Side-chain replacements in a nanobody against a Solirubrobacterales ABM domain protein

The starting design is a nanobody that sets its CDR1 and CDR2 loops against a largely hydrophobic patch on an ABM domain-containing protein from a Solirubrobacterales bacterium. All structures and binding outcomes here come from computation, not experiment.

Target: MAVGLRIKFEGGTQEQYDALHSHMGVDQNPPQGLIFHSAGPIEGGWGVIDFWQSREAFDRFVQSRLQPALQELGDRTMQTPPDVREFPVHNITKP

Starting nanobody: EVQLVESGGGLVQAGGSLRLSCVASGILILFSEIAWYRQPPGNERDWVATIFWIKTDYADSVKGRFTVSRDNAKNTLYLQMNSLEPEDTATYYCWDEVRKIWGQGTLVTVSS

Co-folded model of the target and the binder:
């Protein structure tokens, strides 16, 4: 079942996000199972809204691509873990 | 449901090494603040080390000898213990700081 994720990086900055995003090469090599990724500033930090084909696809991305990138970047990326809130996707309308 | 299960304890000679495992289920360890604690026989539980996101921290008594690490593919936290001393004898637990959940523990005995 497709899932939506509301993600907040408390205290996160554009520079920290850009370092992580470009290091993983997400635009050039989108993760398997990613439907849509969006990111921008929010009150108190940095926000991400994602849609994935399944929660398992997101978990595989976290384990195989995100965590190694965090280890390599160290203090050049977000310094606190995200608050991740999941909802089941009932409907997606595309223009 | 969240569970933490420790393993890898045993009997080891002073100066030896041992690696403990803490397998998590119901959470992703990368997003969790997880700590190792130990309880020497007849004593209270003492903090050993914490891993939180990309940061690690250690008790002074174990710095330079113990190392925490993660294998996110296995959702497992490790405690590598080197240069073990008899004073390191304890039951070792992993602890989820947010959910206030202990594992069942694994016994480490260091003989002189």
């Amino acid at each position: 079942m497709a899932v939506g994720l509301r993600i907040k990086f408390e205290g996160g900055t554009q520079e920290q996000y850009d370092a992580l995003h470009s290091h993983m090469g997400v635009d050039q090599n989108p993760p398997q199972g990613l439907i849509f990724h969006s990111a921008g500033p929010i009150e108190g930090g940095w926000g991400v809204i994602d849609f994935w084909q399944s929660r398992e696809a997101f978990d595989r991305f976290v384990q195989s691509r995100l965590q190694p990138a965090l280890q390599e970047l160290g203090d050049r990326t977000m310094q606190t873990p995200p608050d991740v809130r999941e909802f089941p996707v009932h409907n997606i309308t595309k223009p | 449901e969240v569970q933490l299960v420790e393993s890898g304890g045993g009997l080891v000679q002073a100066g030896g090494s041992l690696r403990l495992s803490c397998v998590a289920s119901g959470i992703l360890i990368l997003f969790s603040e997880i700590a190792w604690y130990r309880q020497p026989p007849g004593n209270e539980r003492d903090w050993v080390a914490t891993i939180f996101w990309i940061k690690t921290d250690y008790a002074d008594s174990v710095k330079g000898r113990f190392t925490v690490s993660r294998d996110n593919a296995k959702n497992t936290l490790y405690l590598q213990m080197n240069s073990l001393e008899p004073e390191d004898t304890a039951t070792y637990y992993c602890w989820d700081e947010v959910r206030k959940i202990w594992g069942q523990g694994t016994l480490v005995t260091v003989s002189s």

Numbering runs sequentially along each chain, not by an antibody scheme. In CDR1, L30 touches the target's helical V62, while F31 lies between helical F58 and L66 on one side and loop residue P82 and strand residue V84 on the other. In CDR2, F52 and W53 meet the target loop spanning M78 to P82, and I54 touches target L70 and G74. Framework N72 hydrogen bonds to target Q63 and Q67. Each round alters the nanobody and is compared with the reference, meaning the best design so far.

Round 1 is F31D, replacing the ring that touches target F58, L66, P82 and V84. Predicted binding is reduced, and the model cannot place the nanobody with confidence. A short, charged aspartate is probably costly to bury among these nonpolar residues.

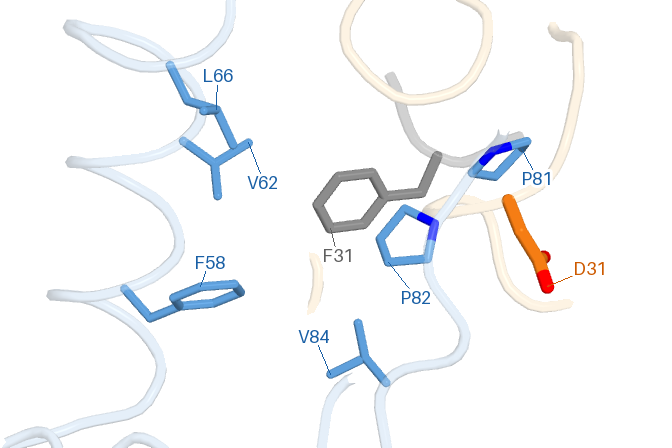
F31D beside target F58, L66, P82 and V84, with the old side chain gray, the new one orange and target residues blue. The close-ups each come from a single predicted structure, whose polar contacts are dashed; the text follows the consensus of the predictions, so the two can differ.

Round 2, F31Y+F52E, alters the same ring along with F52, which rests on target P81. The variant is less likely to bind, by the model, and has no reliable pose. Either the added hydroxyl or the charge beside a proline could be responsible.

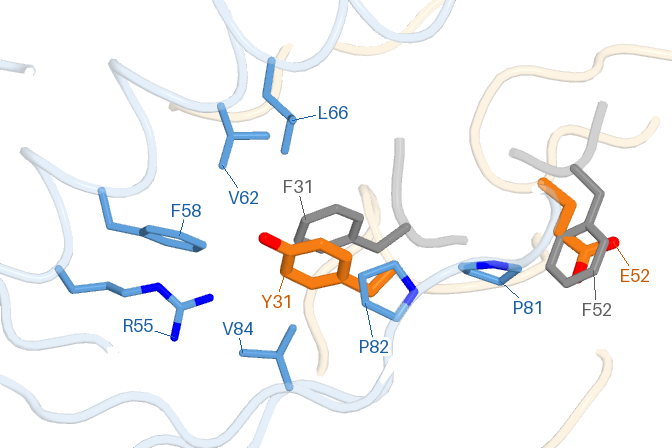
F31Y+F52E with target F58, L66, P81 and P82.

Round 3 tries F31W alone, in the hydrophobic pocket around target F58 and L66. Predicted affinity decreases and the placement becomes uncertain. Tryptophan is still aromatic, so its size or shape is the likely problem.

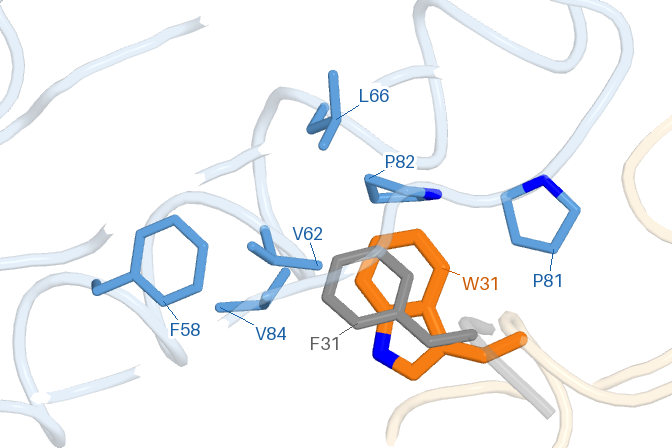
F31W with target F58, L66, P82 and V84.

Round 4 is F31Y+K55R, pairing the pocket residue with K55, which only grazes target Q79. Predicted binding is reduced, with no trustworthy pose. Since the lysine does so little, I suspect the pocket dislikes tyrosine's hydroxyl, though the pair cannot establish that.

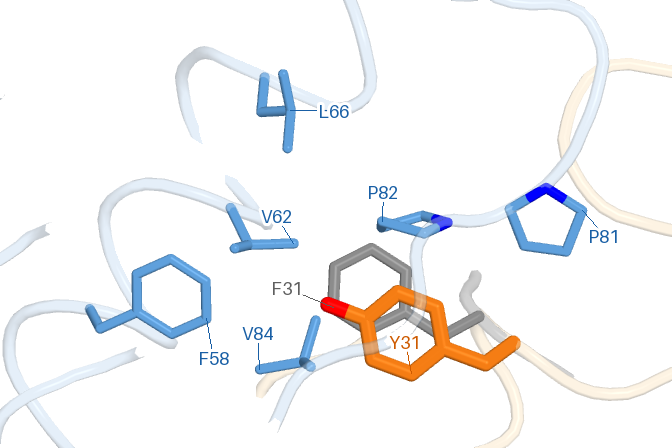
F31Y with target F58, V62, L66 and V84.

Round 5 is W53L+K55N. K55 is marginal, whereas W53 contacts target F9, L70 and Q79 through P82, and hydrogen bonds to the M78 backbone. The model rates this variant less likely to bind and finds no dependable arrangement. Leucine has neither the broad face nor the NH donor of tryptophan, making it the likelier cause.

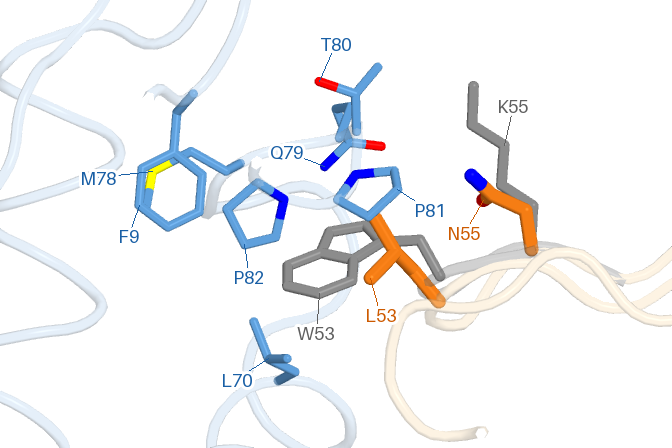
W53L+K55N laid onto the earlier design's pose, with target F9, L70 and M78 through P82.

Round 6, F31W+I54Y, changes the ring beside target F58 and the isoleucine on target L70 and G74. Predicted affinity falls, and the pose is unresolved. F31W is unfavorable by itself, so this says little about tyrosine at 54.

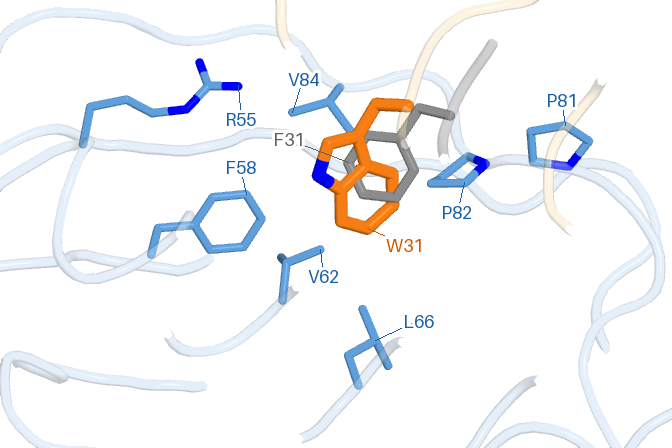
F31W with target R55, F58, L66 and P82.

Round 7 is L30H+F31I, at the neighbors touching target V62 and the F58 pocket respectively. Predicted binding is reduced, without a clear pose. Histidine adds polarity and isoleucine removes a flat ring, and either could hurt on this surface.

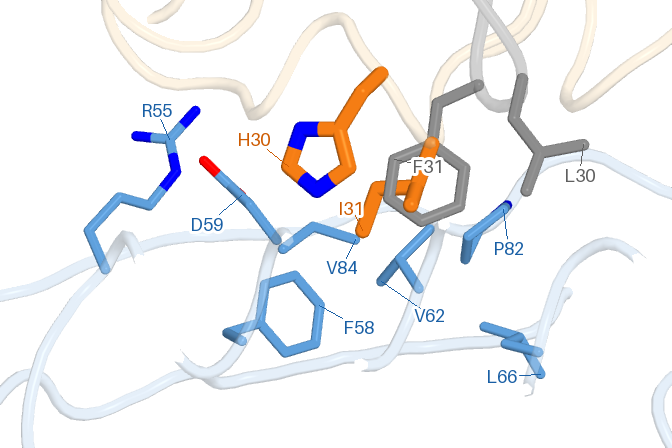
L30H+F31I with target F58, V62, L66 and V84.

Round 8 is L30F, where the leucine reaches only target V62. Predicted binding is improved, and this becomes the reference. F30 keeps V62 and extends along the helical surface to L66, Q67 and L70, probably covering hydrophobic area that leucine leaves open. Elsewhere, nanobody L28 gains contact with target V84, and N72 adds a hydrogen bond to Q63.

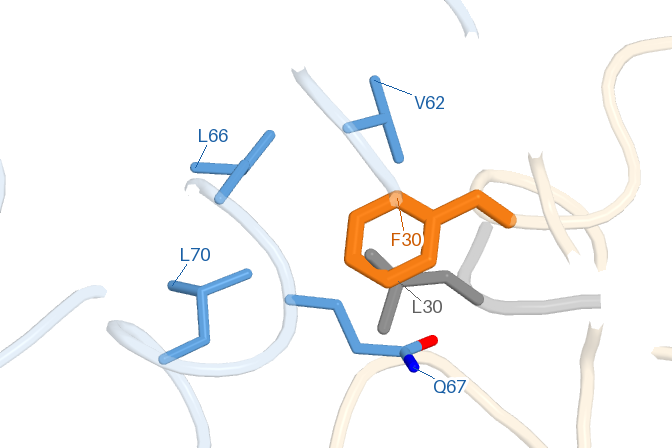
L30F with target V62, L66, Q67 and L70.

Round 9, F30Y+I54A, modifies that new ring and the isoleucine against target L70 and G74. Predicted affinity decreases sharply, and no convincing pose emerges. A buried hydroxyl, the packing lost with alanine, or both might explain it.

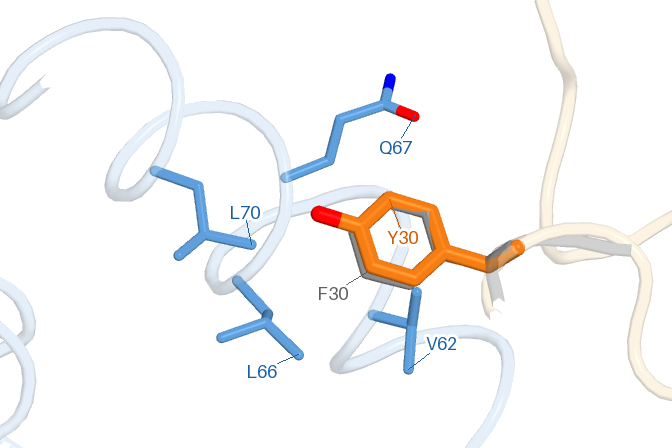
F30Y laid onto the earlier design's pose, with target V62, L66, Q67 and L70.

Round 10 is F30L+I54Q, at the same two residues flanking target L70. By the model it is far less likely to bind, and its placement is doubtful. Restoring leucine undoes round 8, and polar glutamine may add a further penalty beside L70.

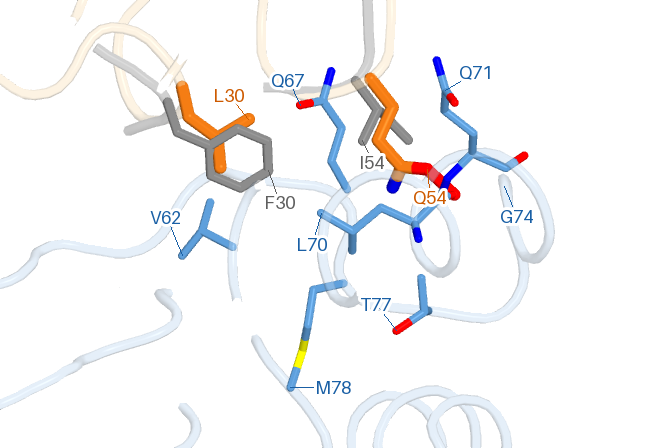
F30L+I54Q with target V62, Q67, L70, Q71 and G74.

Round 11 is L28F+F52Y. In the reference, L28 touches target R55 and V84, and F52 touches P81. Predicted binding is greatly improved, and both replacements carry forward. F28 keeps the leucine's partners and adds L5, F58 and E86, bridging helix and strands, while Y52 stays on P81. The nanobody also gains a backbone hydrogen bond from I27 to target R55 and a contact from A73 to target R60. The contacts point toward F28 as the main contributor, but neither replacement is tested alone.

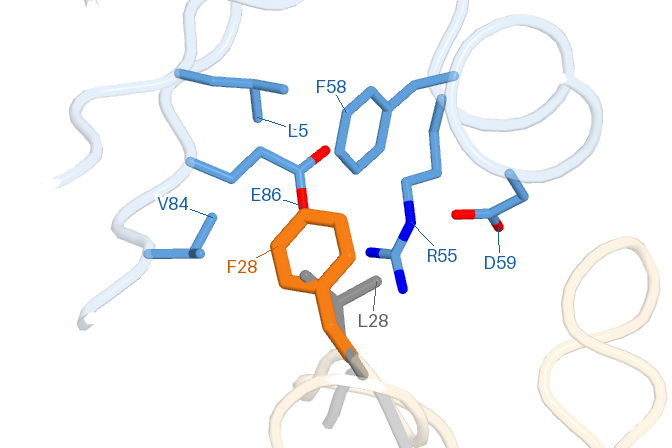
L28F with target L5, R55, F58, V84 and E86.

Round 12, I27L+F28Y, involves the residue whose backbone bonds to target R55 and the ring spanning L5, R55, F58, V84 and E86. Predicted binding is essentially unchanged, so the reference stays. L27 keeps the backbone bond, which needs no particular side chain. Y28 gains a hydrogen bond to E86 but loses L5, plausibly an even trade.

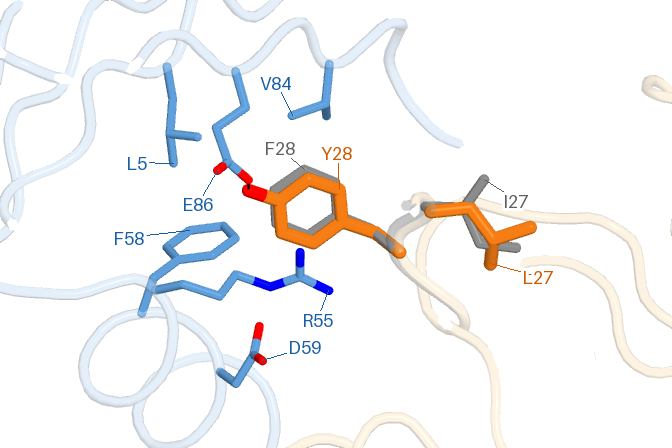
I27L+F28Y with target L5, R55, F58, V84 and E86.

Round 13 is I27V+F31L, changing the backbone partner of target R55 and the ring among F58, L66, P82 and V84. Predicted affinity drops steeply, and the model settles on no pose. Both replacements are hydrophobic, which suggests that shape matters at one or both sites.

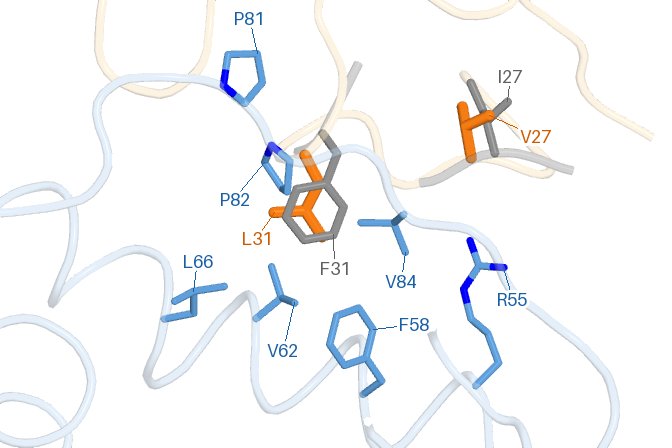
I27V+F31L with target R55, F58, L66 and V84.

Round 14 applies F31L alone to that pocket. Predicted binding is greatly reduced, again without a secure pose, so F31L is enough to account for round 13. With smaller and larger hydrophobes both faring poorly, the pocket seems closely matched to a phenyl ring.

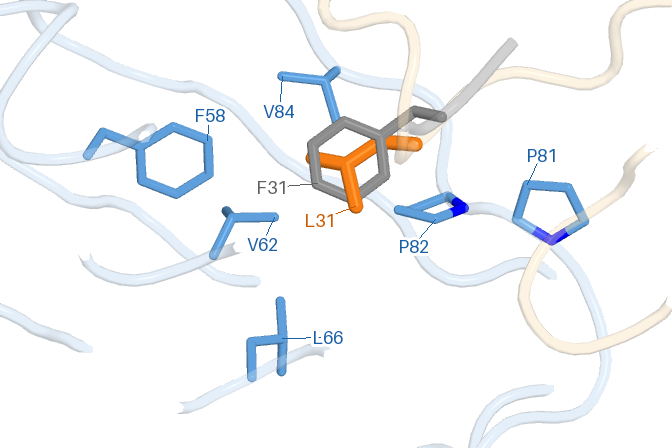
F31L with target F58, L66, P82 and V84.

Round 15 is Y52N+W53F. Y52 rests on target P81, while W53 covers L70 and Q79 through P82 and bonds to the M78 backbone. The pair is much less likely to bind, by the model. N52 makes no lasting contact, and F53 keeps the packing but cannot donate the hydrogen bond. Nanobody F31 and I54 pick up target V62 and Q79 respectively, while nanobody R70 loses its bond to Q67 and A73 leaves R60. A weaker hold on the target loop is the likely reason, though the blame cannot be divided.

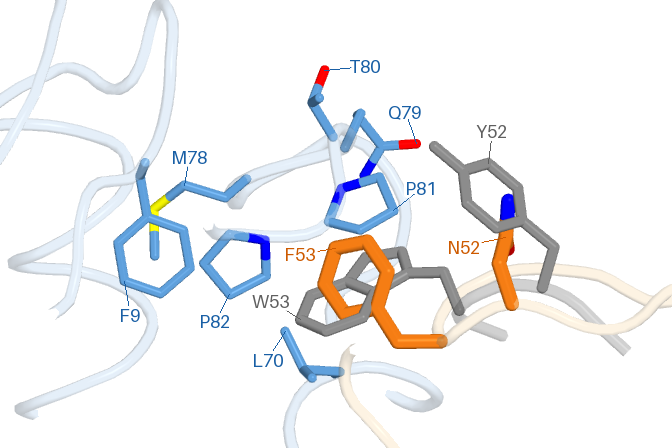
Y52N+W53F with target L70 and M78 through P82.

Round 16 is I54F+K55S. In this reference I54 touches target Q71, and K55 has no persistent partner. Predicted affinity increases, making this the reference. F54 lies across Q67, L70 and Q71, while S55 stays clear of the target, so the ring's wider coverage is the probable, though not isolated, cause. The W53 hydrogen bond moves from the M78 backbone to that of Q79. Nanobody F30 loses target L66, and nanobody R70 loses its bond to Q67.

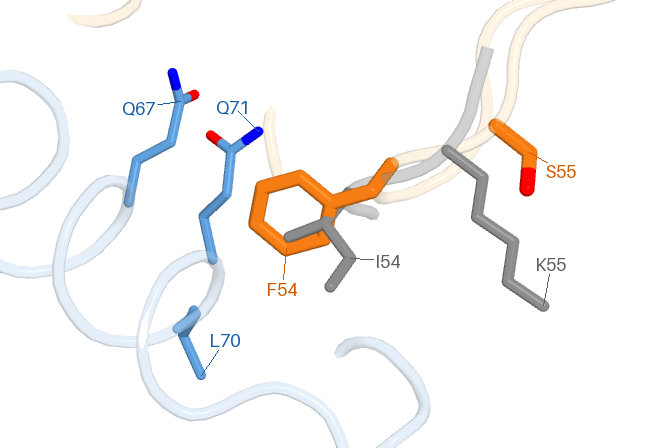
I54F+K55S with target Q67, L70 and Q71.

Round 17 is F28M, at the ring touching target L5, R55, F58, V84 and E86. Predicted binding is reduced. M28 holds R55, F58 and V84 but misses L5 and E86. As with the earlier leucine, a nonaromatic chain appears to fill this site less fully.

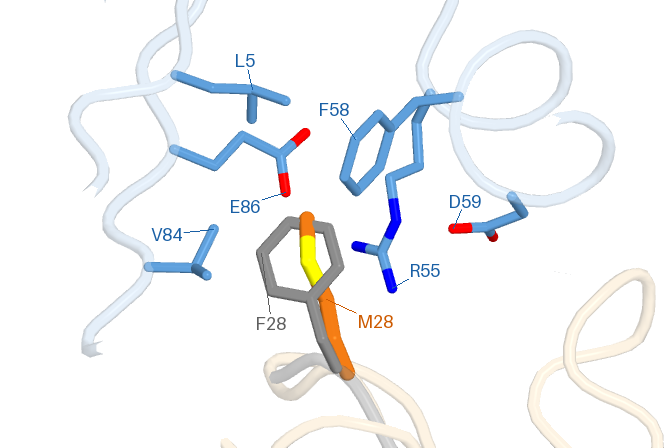
F28M with target L5, R55, F58, V84 and E86.

The best design is the one from round 16, carrying L28F+L30F+F52Y+I54F+K55S. It has a confidently modelled interface and far better predicted binding than the start.

Final nanobody: EVQLVESGGGLVQAGGSLRLSCVASGIFIFFSEIAWYRQPPGNERDWVATIYWFSTDYADSVKGRFTVSRDNAKNTLYLQMNSLEPEDTATYYCWDEVRKIWGQGTLVTVSS

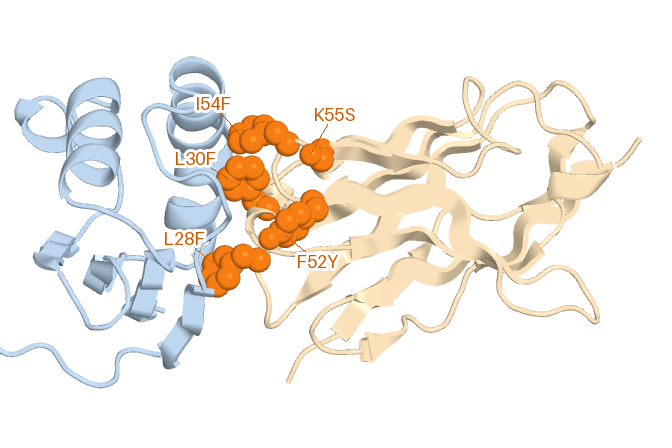
The final complex, with the target pale blue, the nanobody pale orange and side chains that differ from the start as orange spheres.

For this target, the predictions favor aromatic side chains spread over the hydrophobic patch. Phenylalanine at nanobody position 31 looks the strictest requirement, filling the pocket by target F58, L66, P82 and V84. Phenylalanines at 30 and 54 cover the helical surface around target Q67 and L70. Position 28 favors a ring between target R55 and the strands, with tyrosine apparently as acceptable as phenylalanine. Against the target loop, the predictions favor an aromatic at 52 on P81 and tryptophan at 53 for both packing and a backbone hydrogen bond. Around this core, the backbone at 27 bonds to target R55 and N72 bonds to Q63 and Q67, while 55 makes little contact. The predictions argue against replacing F31, shrinking the other rings, or putting charged or small polar side chains on the patch, although much of the evidence outside positions 28, 30 and 31 comes from paired replacements.